# Reading a minibinder's interface with an Imm33-like domain

The target was a bacterial Imm33-like domain-containing protein: MVSAGSVFKDGETLNYGGLIFALRQRGTSLWLGCPRIEGDSVFDDEGDVSPLLSLLAREIHFARSLGVEPEQVNLWDKVVLEEGCLSETDVFMERTPDAPSGDSGWFIGRVVEGEGERVLTALRVWHLLRLRPRLVDAMALPRRFLVVWHGDDVVGVQDANGNERWGLK

The starting design was a minibinder of 74 residues: QSSSKFSKLYKKRMKKYRKRRLTTKAWRLIRKLLNDNDDDGKFKIVVVFNDDDDDDNKVTIYIIRDGDIELIYQ

A model of the two together, with the target as the first chain:
Amino acid sequence: MVSAGSVFKDGETLNYGGLIFALRQRGTSLWLGCPRIEGDSVFDDEGDVSPLLSLLAREIHFARSLGVEPEQVNLWDKVVLEEGCLSETDVFMERTPDAPSGDSGWFIGRVVEGEGERVLTALRVWHLLRLRPRLVDAMALPRRFLVVWHGDDVVGVQDANGNERWGLK
Amino acid sequence: QSSSKFSKLYKKRMKKYRKRRLTTKAWRLIRKLLNDNDDDGKFKIVVVFNDDDDDDNKVTIYIIRDGDIELIYQ
Repeated sequence: MVSAGSVFKDGETLNYGGLIFALRQRGTSLWLGCPRIEGDSVFDDEGDVSPLLSLLAREIHFARSLGVEPEQVNLWDKVVLEEGCLSETDVFMERTPDAPSGDSGWFIGRVVEGEGERVLTALRVWHLLRLRPRLVDAMALPRRFLVVWHGDDVVGVQDANGNERWGLK
Repeated sequence: QSSSKFSKLYKKRMKKYRKRRLTTKAWRLIRKLLNDNDDDGKFKIVVVFNDDDDDDNKVTIYIIRDGDIELIYQ
């Protein structure tokens, strides 16, 4: 502690990049930890923020590598998806405008199917991280962006104007 | 060769998806309903597209909650 008038304590939280970190006591030091959600951690080791920081770095890098400034999501933001789509190898995701507070704006759907009836549901970004973590890497893209995935690989990105951005690096 | 096959699938999906994009009004309704409900999987929205109609806005939306079906938008 070097700053006068400021003291961080175990259990306090910090908000960085739309993600919330917990302060954890480890011996004589304070460390940043992963937040708990309903008593559980989003990551395997709640006292280790390396996975969370790695995610933040990947989100920022992904957006900037495509020539845009990141529009980050919070772990508690809702994501809309077609029921069952996360078990599909091929999915797309599109960020719609005008999402209310607490909603990422992202919609995730099936590449191959989608005729007629669609069943939509929602989960939170932290839940998506547990189910299919690589999709979150692209979630800092601006509104109206669309990303196509084959497994854990991005195979296409379209910007708000419909222009292809993947492979422009 | 696998890259060529997937590129064609991607382009086909994009073409289809653009024809079936939901309107901003429909998305606002869907997201409000899903955000107002805090349990995953117990509250579902069914969207039905009317493919053979010339009307661009022929979409029917239902809610399924605890086995009950409620028409929300048409």

The site had three parts. The binder's first helix lay across a strand surface that included target F92, V148 and V155. Its second helix sat against target V80 and the loop from T96 to G105. Its first strand ran alongside target R118 to L120, backbone to backbone.

All structures and binding outcomes here were computed, and none was checked by experiment. Each mutant was made from the best design so far and compared with it.

## The second helix and the neighboring strand

The first mutant, Y10F/R31Q/D40S, was expected to hurt binding badly. Binder Y10 had rested on target V148 and G156, while binder D40 had no lasting partner. Binder R31 had formed a salt bridge with target D103 and hydrogen bonds to T96 and the backbone of G105 and W106. The mutant could not be placed reliably on the target. Glutamine, shorter and uncharged, probably could not replace that arginine, although the three changes could not be separated here.

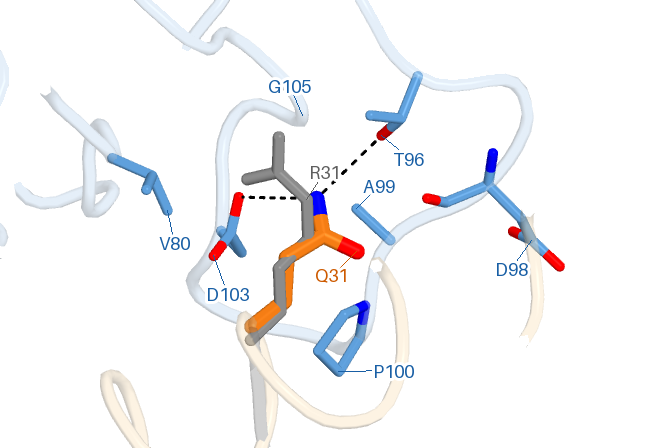
Binder R31Q, with the old side chain in gray, the new one in orange, and target residues including T96, D103 and G105 in blue. The close-ups each come from a single predicted structure, whose polar contacts are dashed; the text follows the consensus of the predictions, so the two can differ.

R28N, in the second helix, was expected to make little difference. The arginine's salt bridge with target D98 gave way to a glancing contact, suggesting that this charge pair contributed little.

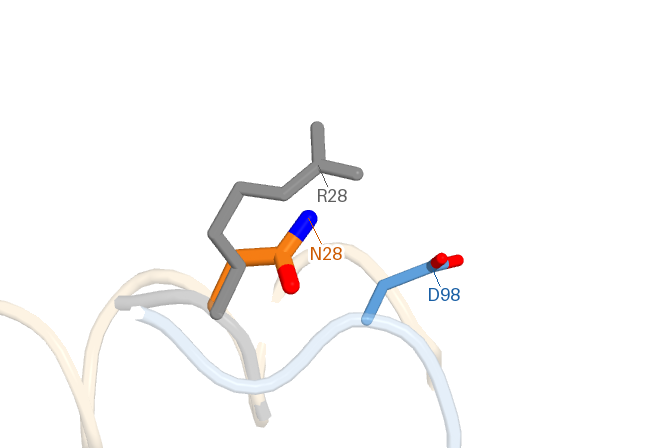
Binder R28N beside target D98.

On the binder's first strand, K44Y left predicted binding about the same. Tyrosine gave up the salt bridge to target E83 but still lay against E83 and V119, and it reached T121. The added packing may have offset the lost charge.

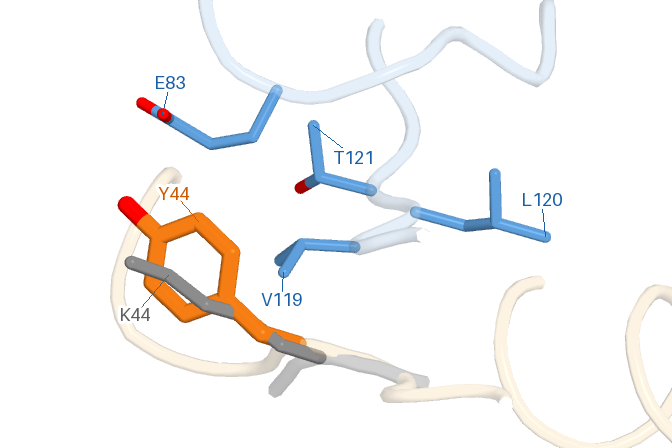
Binder K44Y with target E83, V119, L120 and T121.

Farther along that strand, F49Y was expected to help, and it was carried forward. Phenylalanine had leaned on target R118, whereas tyrosine only brushed R118 and G116, so the local contacts did not explain the gain. Elsewhere, binder Y10 gained a hydrogen bond to target D90 and traded contact with G156 for V155.

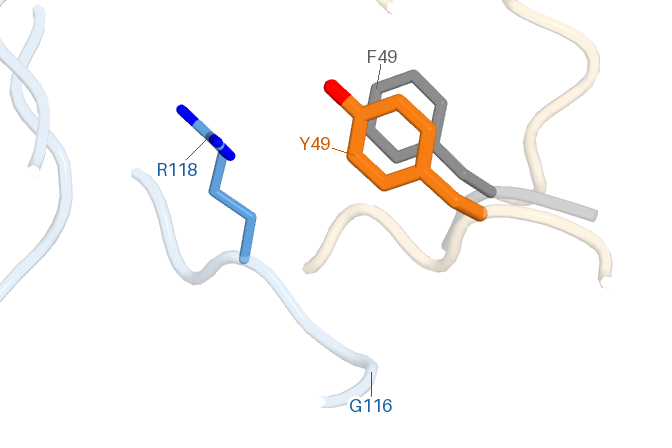
Binder F49Y near target G116 and R118.

## The faces of the two helices

R31L was expected to hurt severely. With the arginine gone, no dependable bound arrangement emerged. Leucine offered a nonpolar surface, but it could neither pair with target D103 nor donate hydrogen bonds to T96, G105 and W106. This single change suggested that the polar network around binder R31 anchored the complex.

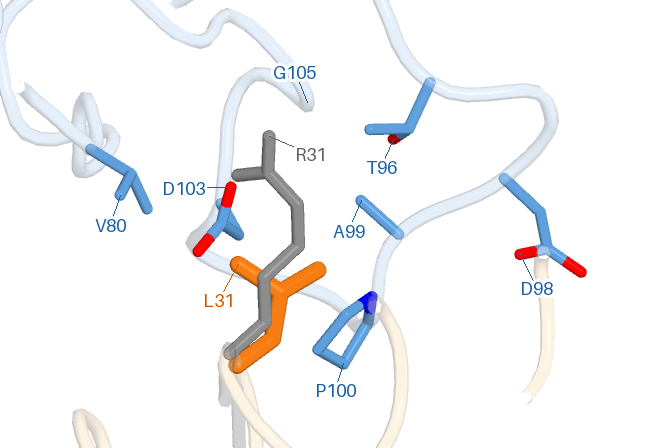
Binder R31L among target V80, T96, P100, D103 and G105.

In the first helix, Y10N was expected to be neutral. Tyrosine had hydrogen bonded to target D90 and H150 and touched V111, V148 and V155. Asparagine stayed against V148 and V155 and found a hydrogen bond to the V155 backbone, which perhaps made up for the missing ring.

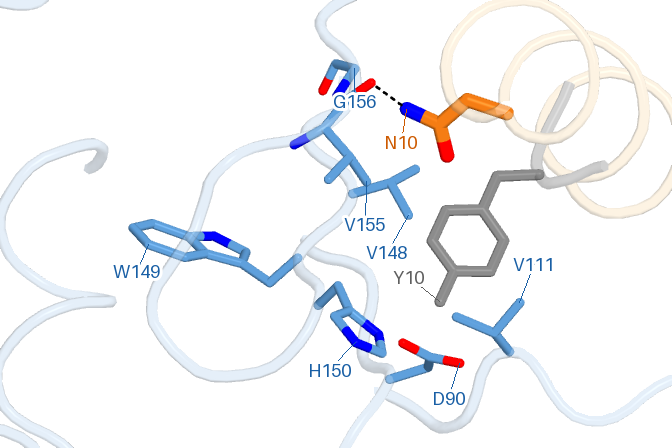
Binder Y10N with target D90, V148, H150 and V155.

For R31Q/L34E/D39E, the expectation was serious harm to binding, and the complex could not be modeled with confidence. Besides removing the arginine, the mutant put a negative charge where binder L34 had nestled against target V80, T121 and A122, a plausible further cost. Binder D39 had only grazed target K78 and R124. Each change's share of the damage remained unknown.

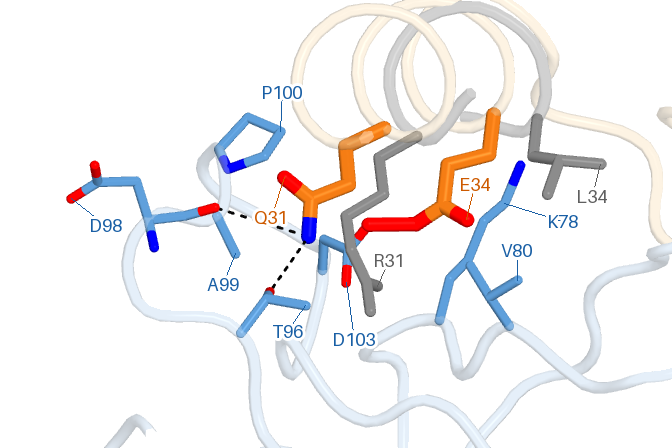
Binder R31Q/L34E with target K78, V80, T96 and D103.

R13M was expected neither to help nor to hurt. Methionine kept the arginine's contact with target V111 and added V148, while binder M14 lost V148 and the hydrogen bonds to target D90 and Q158 disappeared. Position 13 seemed to use a long side chain for packing, with little need for charge.

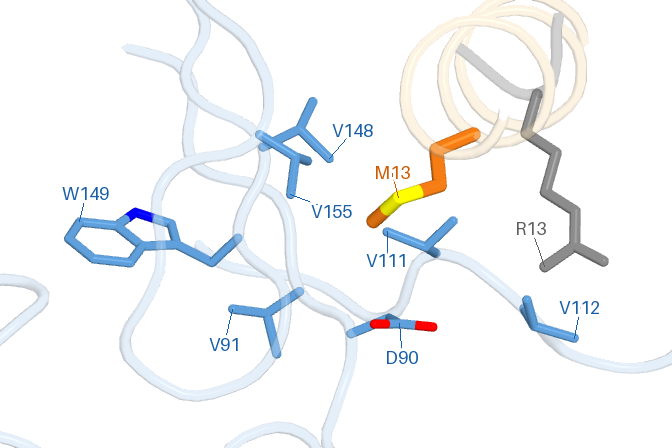
Binder R13M near target V111, V112 and V148.

R31G/D39Q/V47A was expected to hurt greatly, and its position on the target was uncertain. Glycine left no side chain to reach target D103, and alanine shortened a residue that had rested on target L120. Binder D39 had been peripheral. Given the R31L result, losing the arginine could have been enough.

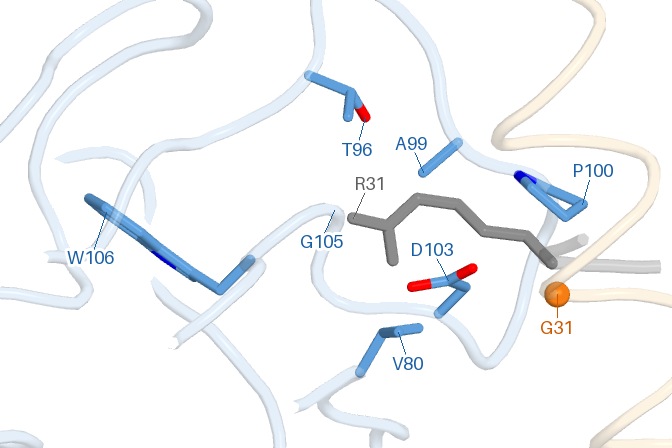
Binder R31G with target T96, D103, G105 and W106.

Y10R/Y17F/R31D was likewise expected to hurt heavily, with no trustworthy placement. It removed the tyrosine hydroxyls at binder positions 10 and 17, residues that had hydrogen bonded to target D90, H150 and E94. It also put an acid where arginine had paired with target D103. Repulsion there was plausible, though this mutant did not isolate it.

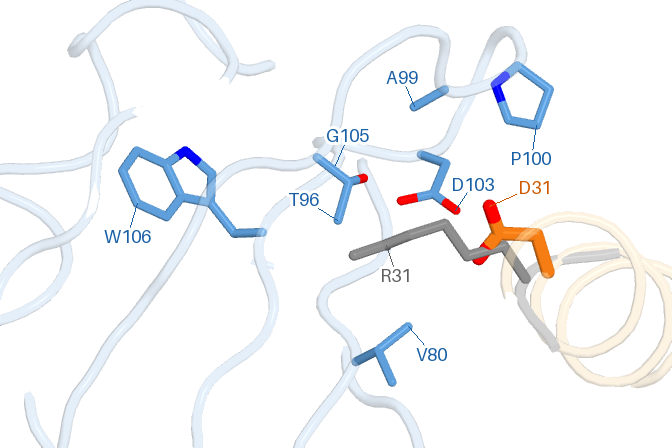
Binder R31D among target V80, T96, D103 and W106.

L34F was expected to help, and it joined F49Y in the best design so far. Phenylalanine preserved the backbone hydrogen bond to target K78 and the packing against V80, T121 and A122, and it also reached L120. The larger ring probably filled this mostly nonpolar patch better, even though binder W27 lost touch with target L120 and binder Y10 lost some contacts.

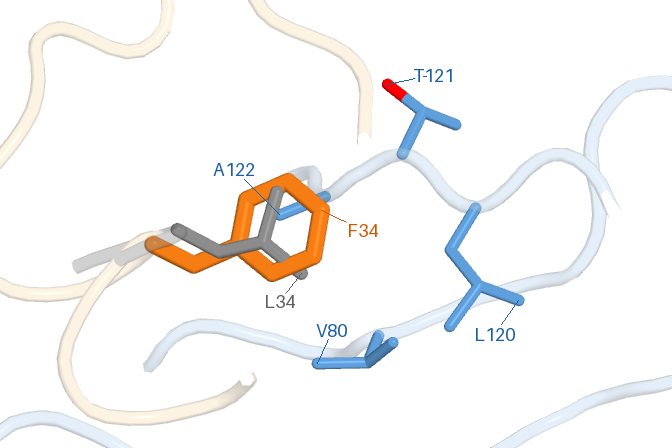
Binder L34F against target V80, L120, T121 and A122.

## The amino terminus, helix ends and strand pairing

Near the binder's amino terminus, S3W was expected to have little effect. Serine had made no consistent contact, while tryptophan lay on target H150, D153 and V155, and binder Y10 regained its hydrogen bond to target D90. Covering more surface did not by itself improve the prediction.

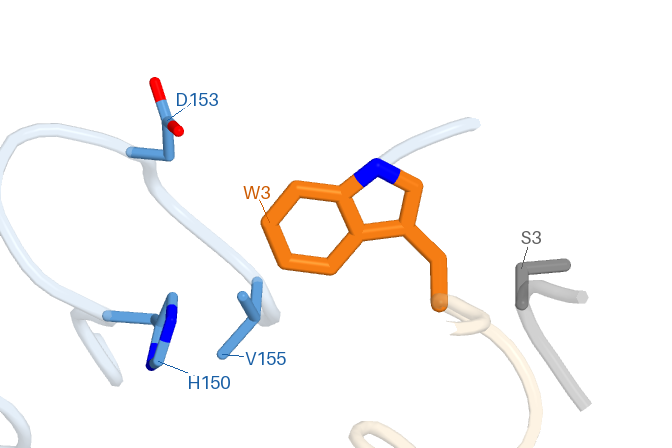
Binder S3W with target H150, D153 and V155, the old binder superimposed on the new pose.

With I45V, expected binding hardly moved. The backbone hydrogen bond to target L120 survived, although binder V47 and Y49 lost their packing against target L120 and R118, respectively. Both isoleucine and valine are beta-branched and suit strands, which may explain the tolerance.

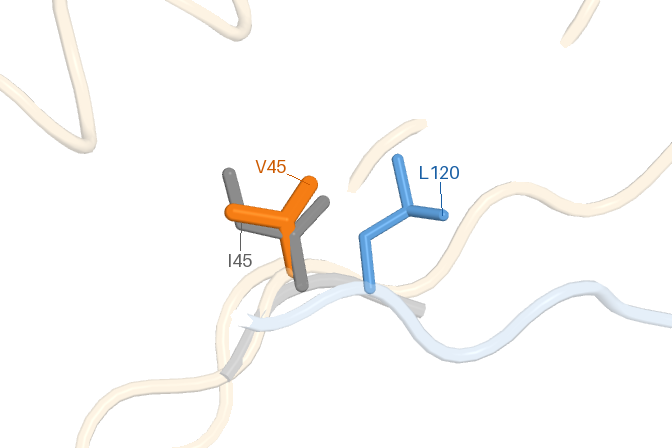
Binder I45V beside target L120.

The combination K5G/N35M/I45V was expected to help, and all three changes were kept. Binder N35, which by then rested on target P100, became a methionine lying against K78 and G102. Position 5 had no stable contact before or after, and position 45 kept its backbone bond, while binder V46 gained contact with target V119. Since I45V alone had been neutral, methionine's flexible nonpolar chain offered a plausible explanation, but K5G or a joint effect could not be excluded.

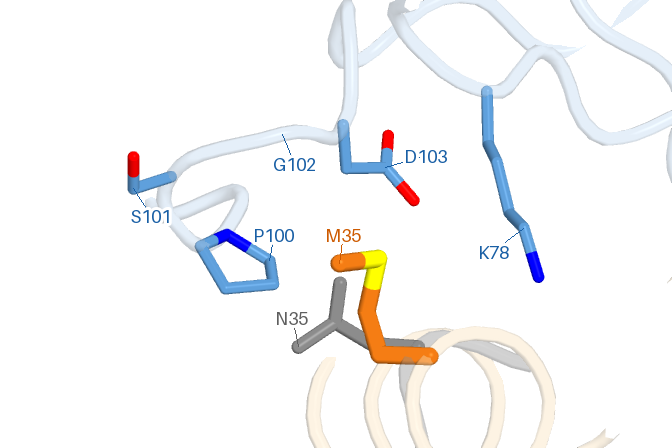
Binder N35M with target K78, P100, G102 and D103.

On this new background, S3W was again expected to be neutral. Where serine had lacked a regular partner, tryptophan now met target V155 and L168. Its shifting partners suggested that it had no well-defined pocket.

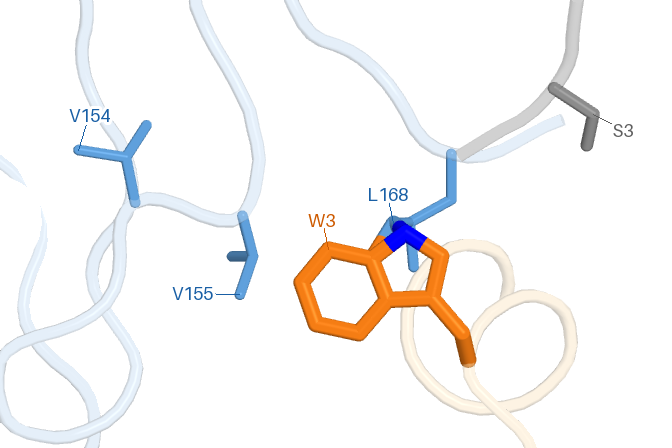
Binder S3W with target V154, V155 and L168, the old binder overlaid on the new pose.

R18L, in the first helix, brought no appreciable change in predicted binding. The hydrogen bond to target Q158 was lost, and leucine only skimmed L146 and Q158, while binder K16 picked up target E113. That hydrogen bond appeared dispensable.

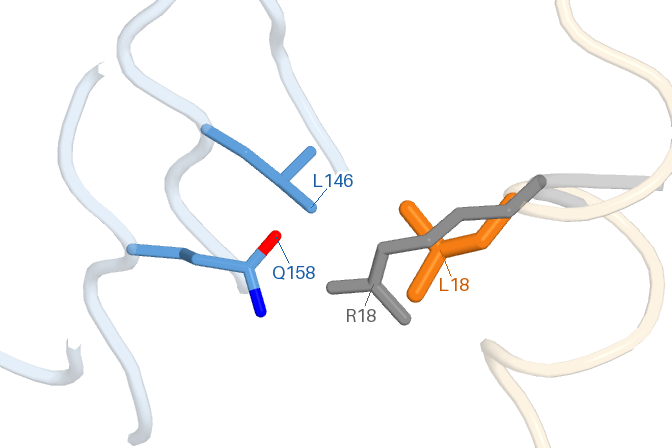
Binder R18L near target L146 and Q158.

V45W was expected to hurt sharply. Valine had held a backbone hydrogen bond with target L120, whereas tryptophan lost it and made only faint contact with V119 and L120. Binder V46 also came away from target V119. The bulky ring probably disturbed a strand pairing that both isoleucine and valine had allowed.

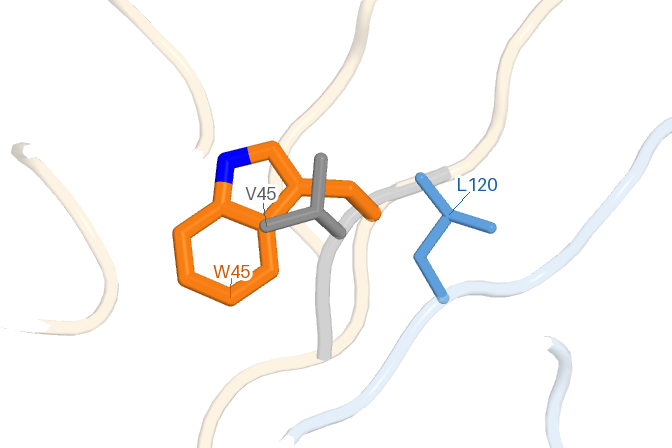
Binder V45W beside target L120.

## The interface as a whole

The best design overall carried K5G/L34F/N35M/I45V/F49Y. Together these changes were expected to help greatly relative to the start, and the interface was modeled with confidence.

Its sequence was: QSSSGFSKLYKKRMKKYRKRRLTTKAWRLIRKLFMDNDDDGKFKVVVVYNDDDDDDNKVTIYIIRDGDIELIYQ

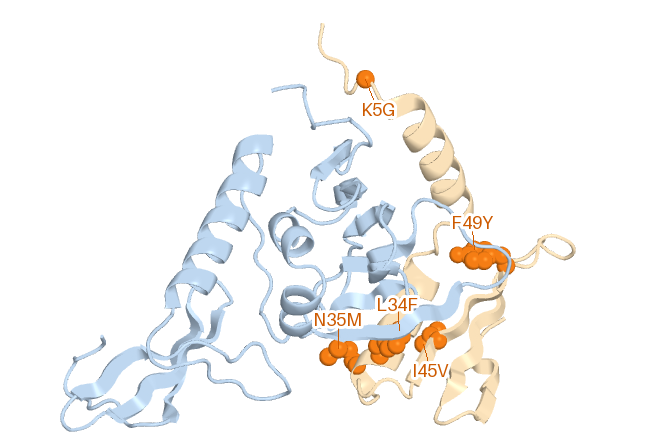
The whole final complex, with the target in pale blue, the binder in pale orange, and side chains that differ from the start as orange spheres.

Above all, the predictions favored arginine at binder position 31, with the reach, charge and hydrogen bond donors to engage target D103 and its surrounding loop. Nearby they preferred phenylalanine to leucine at binder position 34, against target V80 and L120. Methionine at 35 was supported only as part of a combination. On the binder's strand, they favored a compact beta-branched residue at 45, backbone pairing through 45 and 47, and tyrosine over phenylalanine at 49.

Binder M14, Y17 and W27 supplied further packing, though none was changed on its own. Binder positions 3, 10, 13, 18, 28 and 44 each accepted a substitution with little predicted effect. What the predictions argued against was replacing R31, putting a bulky ring at 45 and, less certainly, bringing a negative charge into the nonpolar contact at 34.